How does a small helical protein hold on to a surface that is part oil and part salt? This site, on a bacterial DUF4258 domain-containing protein, mixes exposed hydrophobic strands with histidines, arginines and glutamates. A binder has to cover the nonpolar patches while giving buried polar groups a substitute for water.

Target: MKQAEFRFWVDAETGEAHIYRHGVTEAEVEEVFDFGVEVHTGRGDTRVLEGPTAAGQVLRVVYLPEPDADAVFVITAYRLEGKALQSYQKRRRKRSR

Starting design, an 81-residue minibinder: SGVSYDFNEKDWEKADEKMEEIYKKYDNLWKKLVKKYGDILSPEEKKALKQRVRRKMLHEMGEAWAKLEEEVKKRMEAARQ

Predicted structure:
Amino acid sequence: MKQAEFRFWVDAETGEAHIYRHGVTEAEVEEVFDFGVEVHTGRGDTRVLEGPTAAGQVLRVVYLPEPDADAVFVITAYRLEGKALQSYQKRRRKRSR
Amino acid sequence: SGVSYDFNEKDWEKADEKMEEIYKKYDNLWKKLVKKYGDILSPEEKKALKQRVRRKMLHEMGEAWAKLEEEVKKRMEAARQ
């Protein structure tokens, strides 16, 4: 059984995944796919996922599906803080009833 | 330590509009390529061409998103001063 492949957009200037500029690792992003809730963006086929890492930090992940390759292409990810985090927490409480 | 961005709803709408623009651009390019070459390409060649077009689209989306992040970063830095 094969899990979906994760591909990360590479920053041309550094040659590394763009998420590293935000202090986020690939493992943390992958954890969010396990427990996160997808928020709908609706246009341009981009998807946004929000949820906790295993360590409990909340990330926002922007990605596109690559269904022909059974993969997801991660553009960026960063930690939610301040008002964005508060908004996430309010949405998560409504979802959990 | 880590970088955090305070995207508001207007930043999200701007990002969404730009992503839609890029998506439509490459969707139109793909349609033109299929119309031009569709009868002479094998299914495997069509798949490879579609993947190449999609990779160009994804790269352009990444760069556009990075520019939006930089704009937000500059706004946040200015607000602190």
């Amino acid at each position: 059984m094969k899990q979906a492949e994760f591909r990360f957009w590479v920053d041309a200037e550094t040659g590394e995944a763009h998420i590293y500029r935000h202090g986020v690792t690939e493992a943390e992003v992958e954890e969010v796919f396990d427990f996160g809730v997808e928020v709908h963006t609706g246009r341009g086929d981009t998807r946004v996922l929000e949820g906790p890492t295993a360590a409990g930090q909340v990330l926002r992940v922007v990605y596109l599906p690559e269904p022909d390759a059974d993969a997801v292409f991660v553009i960026t990810a960063y930690r939610l803080e301040g008002k964005a985090l508060q908004s996430y927490q309010k949405r998560r409480r409504k979802r959990s009833r | 330590s880590g970088v955090s961005y305070d995207f508001n709803e207007k930043d999200w709408e701007k990002a969404d509009e730009k992503m839609e623009e890029i998506y439509k651009k490459y969707d139109n390019l793909w349609k033109k390529l299929v119309k031009k070459y569709g009868d002479i390409l094998s299914p495997e060649e069509k798949k490879a061409l579609k993947q190449r077009v999609r990779r160009k689209m994804l790269h352009e989306m990444g760069e556009a998103w990075a520019k939006l992040e930089e704009e937000v970063k500059k706004r946040m830095e200015a607000a602190r001063q």

The structures here are models, and every effect on binding is a prediction drawn from them. Substitutions are always in the binder, and each mutant is compared with the baseline, the best design so far.

Q: Which direction does binding move with I40K?

A: Upward, by prediction, and the mutant becomes the baseline. Neither side chain at this helix 1 position keeps contact with the target, so the contacts offer no explanation. Lysine may simply suit solvent exposure better.

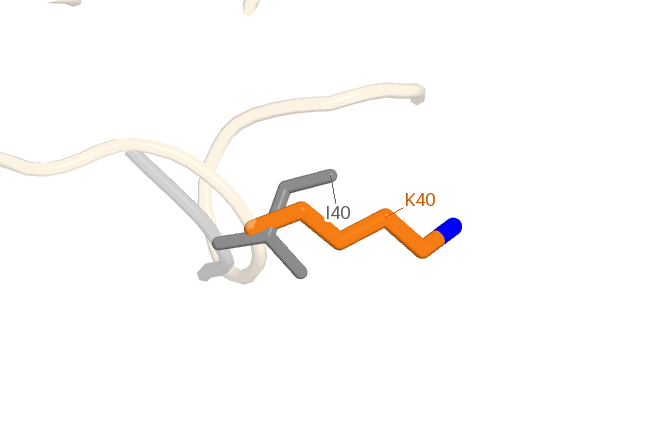
I40K, with no target residue close enough to draw; close-ups show old side chains in gray, new ones in orange and target residues in blue. The close-ups each come from a single predicted structure, whose polar contacts are dashed; a bond that most other predictions lack is treated as absent in the text.

Q: What is the expected outcome of G62K?

A: Greatly diminished predicted binding, with no reliable pose. G62, in helix 2, only grazes target W9 and I75. Glycine probably lets the helix lie close against them, leaving no room for a long, charged side chain.

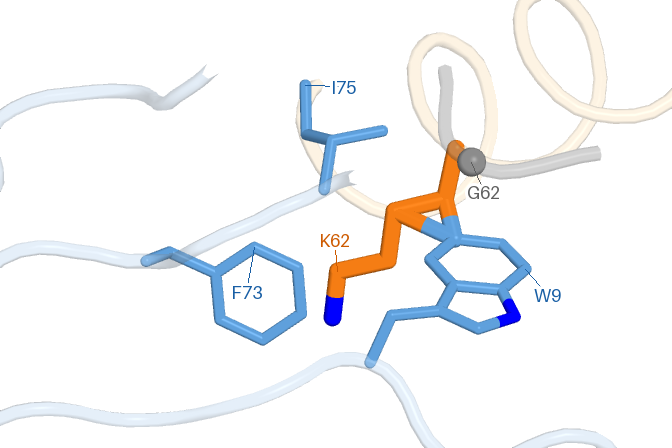
G62K with target W9, F73 and I75.

Q: What does M61W+E63Q+E69R do to the interaction?

A: It is predicted to loosen it drastically, and the binder cannot be placed with confidence. In the baseline's helix 2, M61 rests on target L64, E63 rests on target W9, and E69 hydrogen-bonds to target H18, H22 and T76. Arginine cannot accept hydrogen bonds as glutamate does, though the bulky tryptophan could also be responsible.

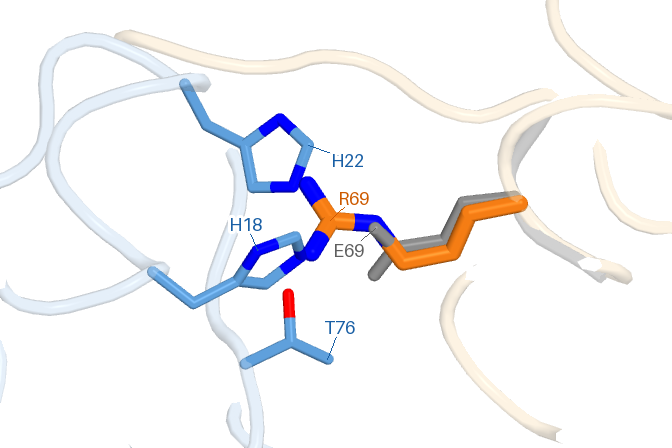
E69R overlaid on the baseline pose, with target H18, H22 and T76.

Q: Would L58H+E69A hurt the binder's grip?

A: Yes, predicted binding falls steeply and the pose becomes uncertain. Histidine brings polarity to helix 2 where L58 lies against hydrophobic target L64 and F73, while alanine removes E69's hydrogen-bonding group. Either could account for the loss.

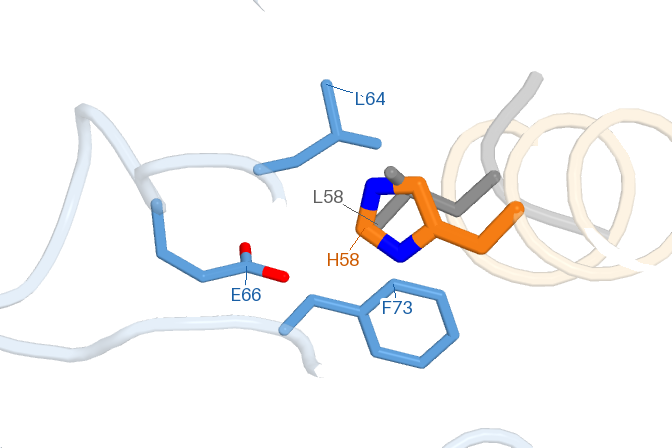
L58H with target L64, E66 and F73.

Q: Should I worry about Y23T+E69P?

A: Yes, binding is predicted to be far worse, with no dependable pose. Threonine removes the helix 1 ring that lies on target G44. Proline lacks E69's carboxylate and tends to distort a helix besides.

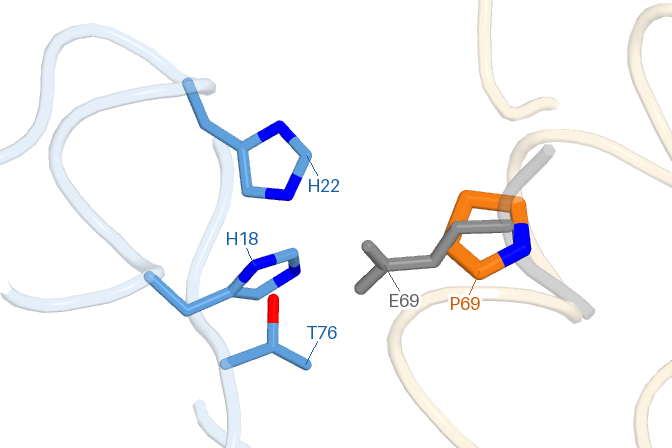
E69P overlaid on the baseline pose, with target H18, H22 and T76.

Q: Which way does F7P+M19E shift binding?

A: Downward, in the model. E19, in helix 1, keeps methionine's packing on target T46 and adds a hydrogen bond to it. Loop position 7, which brushed target Y78, now brushes target R60 too. However, binder S4 leaves target E81 and binder Y5 leaves target H22, perhaps because proline reshapes their loop.

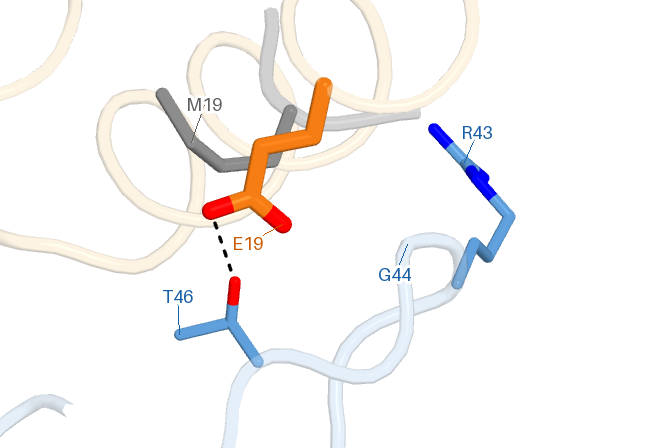
M19E with target R43, G44 and T46.

Q: What should we expect from E20D?

A: Binding is predicted to be about the same, so the baseline stays. The shorter acid in helix 1 still touches target R43 but loses the salt bridge, while binder F7 settles onto target Y78. The bridge seems dispensable here, or its loss is offset.

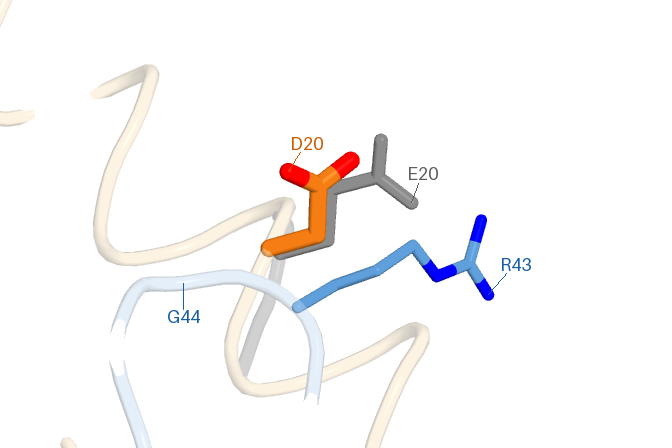
E20D with target R43 and G44.

Q: How does F7Y+Y23S+H59N affect the interaction?

A: It tightens the modeled interaction, and all three substitutions carry forward. Y7 presses against target Y78, which F7 only skimmed, and binder E69 gains packing on target H18. S23 largely withdraws from target G44, while N59 in helix 2, like the histidine before it, just grazes target W9. The aromatic packing may help, but no substitution is isolated.

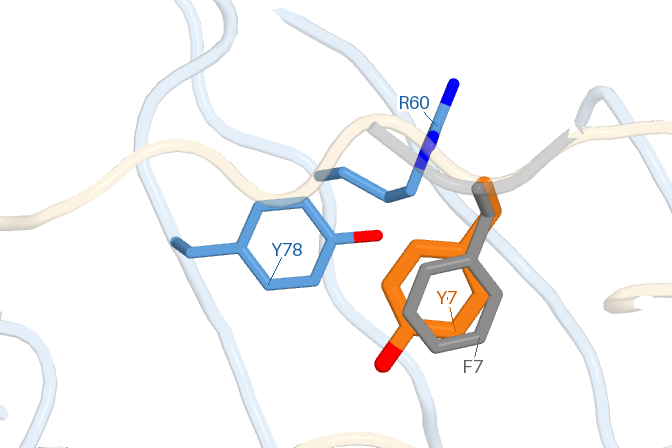
F7Y with target R60 and Y78.

Q: Would W12E+D16E+M61N weaken the hold?

A: Yes, severely by prediction, and no trustworthy pose remains. In helix 1, W12 covers target V48 and R60, while D16 hydrogen-bonds to target H40 and lies against G42 and R43. Replacing both W12 and M61, the partner of target L64, with smaller polar residues probably strips away too much hydrophobic contact.

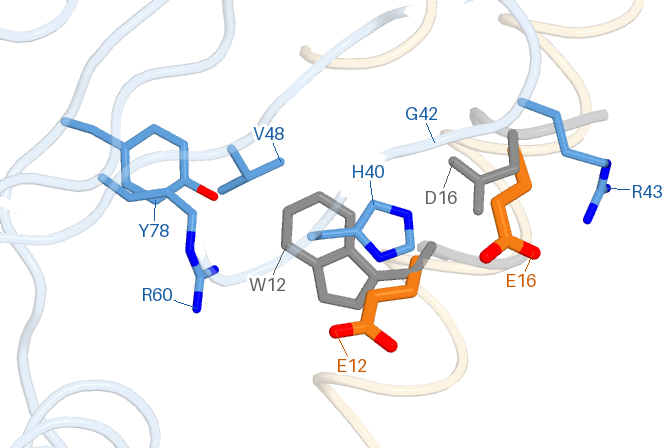
W12E+D16E overlaid on the baseline pose, with target H40, G42, R43, V48, R60 and Y78.

Q: Is E17K+E69K cause for concern?

A: Yes, computed binding drops sharply and the placement is unreliable. Both substitutions reverse a charge. E17, in helix 1, hardly reaches target R43, so the likelier cause is losing E69's hydrogen bonds to target H18, H22 and T76.

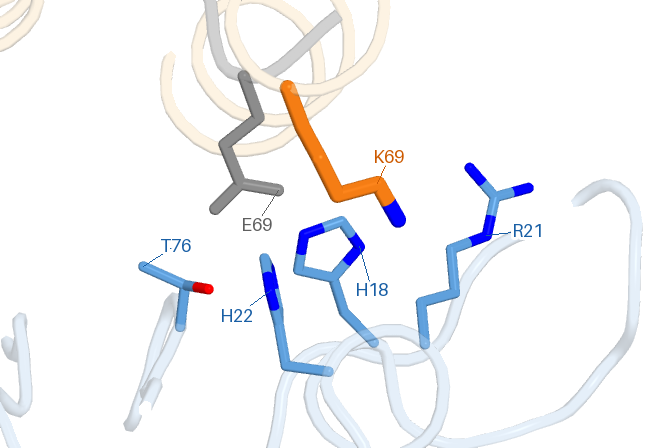
E69K with target H18, R21, H22 and T76.

Q: Where does binding go with Y7F+Q51E?

A: Upward, by prediction, giving a new baseline. The restored F7 still packs on target Y78, so that contact needs no hydroxyl. Binder Y5 gains a hydrogen bond to target H22, while E69 loses its packing on target H18. Q51 in helix 2 had no lasting contact, and E51 sits near the like-charged target E66, so the contacts explain the gain poorly.

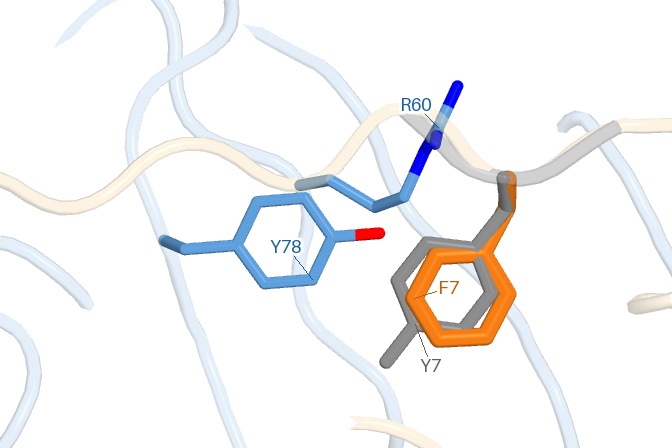
Y7F with target R60 and Y78.

Q: What is the likely result of L58F+E69F?

A: Binding is predicted to be much weaker, although a pose survives. F58 retains target L64 and F73 and also reaches E66. F69 packs on target H22 and Y78 but forfeits glutamate's hydrogen bonds. Binder Y5 also loses target H22, and S4 its bond to the target R79 backbone. Added packing apparently cannot replace these polar contacts.

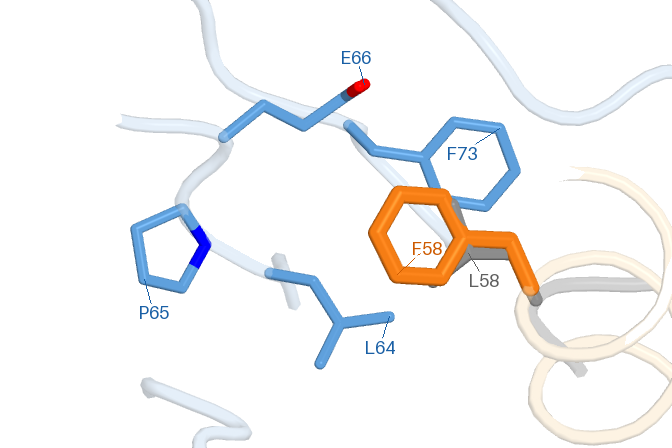
L58F with target L64, P65, E66 and F73.

Q: What happens to the interaction with E17Q+A66I?

A: It is predicted to loosen. Position 17 still only brushes target R43. In helix 2, I66 keeps alanine's contact with target W9 and extends to H18. The binder's N-terminal loop rearranges: G2 and V3 gain backbone bonds, but S4 loses its bonds to target R79 and E81, and Y5 its bond to target H22. The larger side chain may nudge the binder out of position.

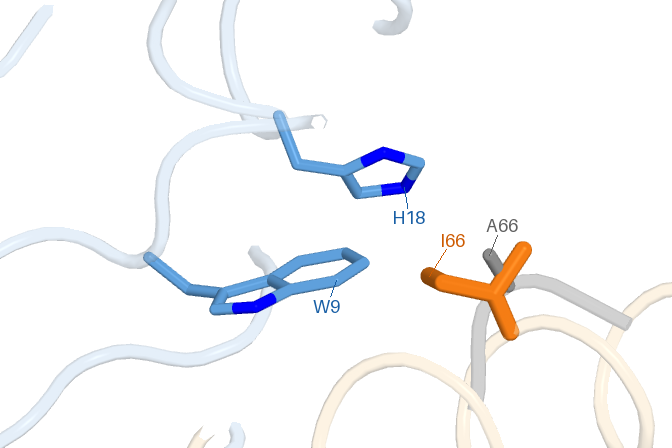
A66I with target W9 and H18.

Q: Would E17N+M61Q+A66L cost the binder some grip?

A: Yes, modeled binding weakens. N17 gains a hydrogen bond to target R43, and L66 reaches beyond target W9 to H18 and I75. But Q61 nearly lets go of target L64, binder N59 loses a hydrogen bond it makes to target W9 in this baseline, and S4 again loses its bonds. Crowding at 66 fits both mutants there, though neither isolates it.

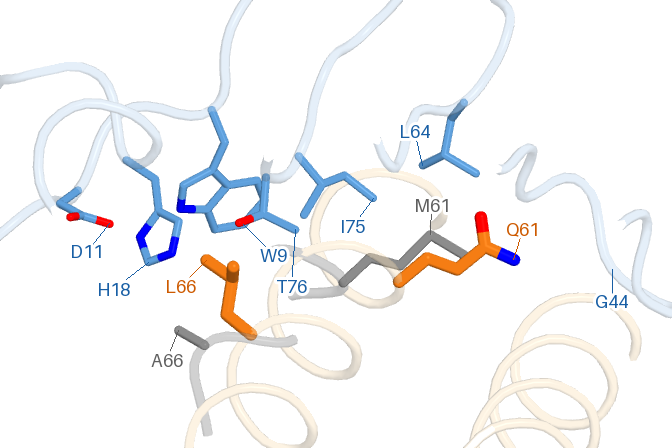
M61Q+A66L with target W9, D11, H18, G44, L64, I75 and T76.

Q: Should S4T+K56M make me nervous?

A: No, it is expected to enhance binding, and both substitutions are kept. T4 preserves serine's bond to the target R79 backbone and its packing on E81, but loses the bond to the E81 backbone. Position 56, in helix 2, has no persistent target contact before or after. These contacts leave the gain unexplained.

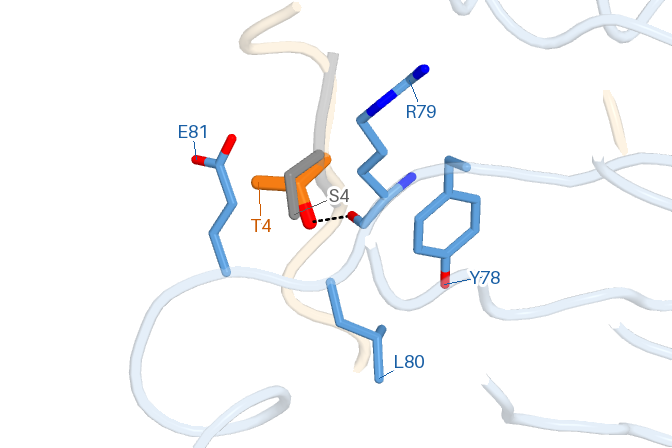
S4T with target Y78, R79, L80 and E81.

Q: Which direction does V3N+G62Y take binding?

A: Far downward, by prediction, with no credible pose. Asparagine replaces a loop valine that rests on target H22. Tyrosine adds bulk beside target W9 and I75, and since G62K alone had a similar effect, crowding is the likelier cause.

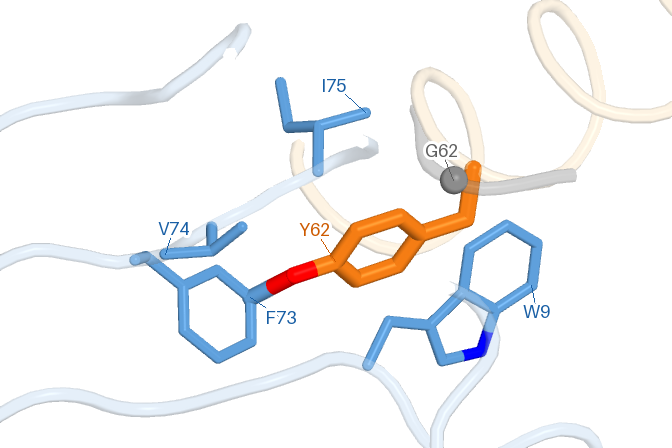
G62Y with target W9, F73, V74 and I75.

Q: What outcome is expected for E20D+E51M?

A: Computed binding is diminished. D20 again loses the salt bridge to target R43. M51 gives up glutamate's faint contact with target R7, and binder R54 shifts its packing from target E66 to P67. E20D alone was neutral on an earlier baseline, which casts suspicion on E51M without settling the matter.

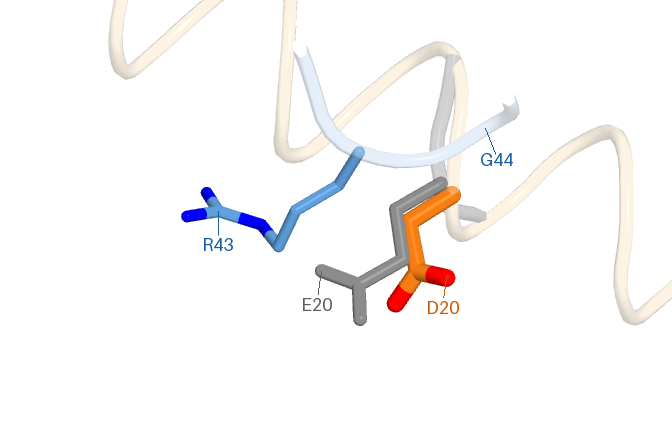
E20D with target R43 and G44.

The best design carries S4T+Y23S+I40K+Q51E+K56M+H59N. Its modeled interface is confident, and it is predicted to bind far better than the start.

Final design: SGVTYDFNEKDWEKADEKMEEISKKYDNLWKKLVKKYGDKLSPEEKKALKERVRRMMLNEMGEAWAKLEEEVKKRMEAARQ

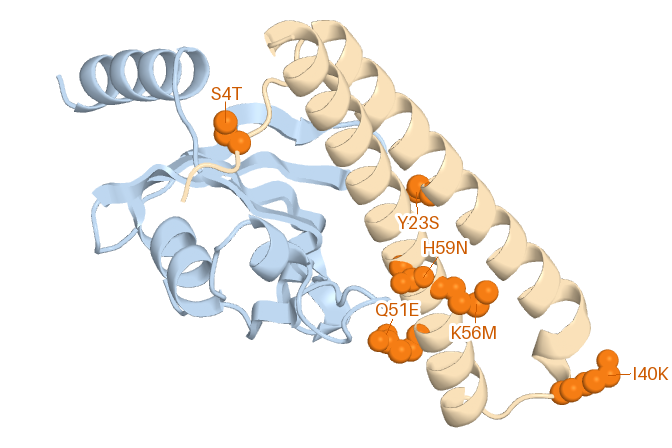
The final complex, with the target pale blue, the binder pale orange and side chains that differ from the start as orange spheres.

For this target, the predictions favor a close-fitting helix 2 with glycine at 62 and probably alanine at 66, beside target W9. Hydrophobic side chains belong around them: L58 and M61 on target L64, and W65, never varied, on target V62 and I75. Glutamate at 69 supplies hydrogen bonds to target H18, H22 and T76. Every mutant replacing it fares far worse, though each has other substitutions too.

The favored design also keeps W12 over target V48 and R60, acids at 16 and 20 near target H40 and R43, and a loop whose T4 and Y5 hydrogen-bond to the target R79 backbone and H22. The models argue against bulk at 62 or 66, polar replacements for the hydrophobic contacts, and giving up the carboxylate at 69 for extra packing.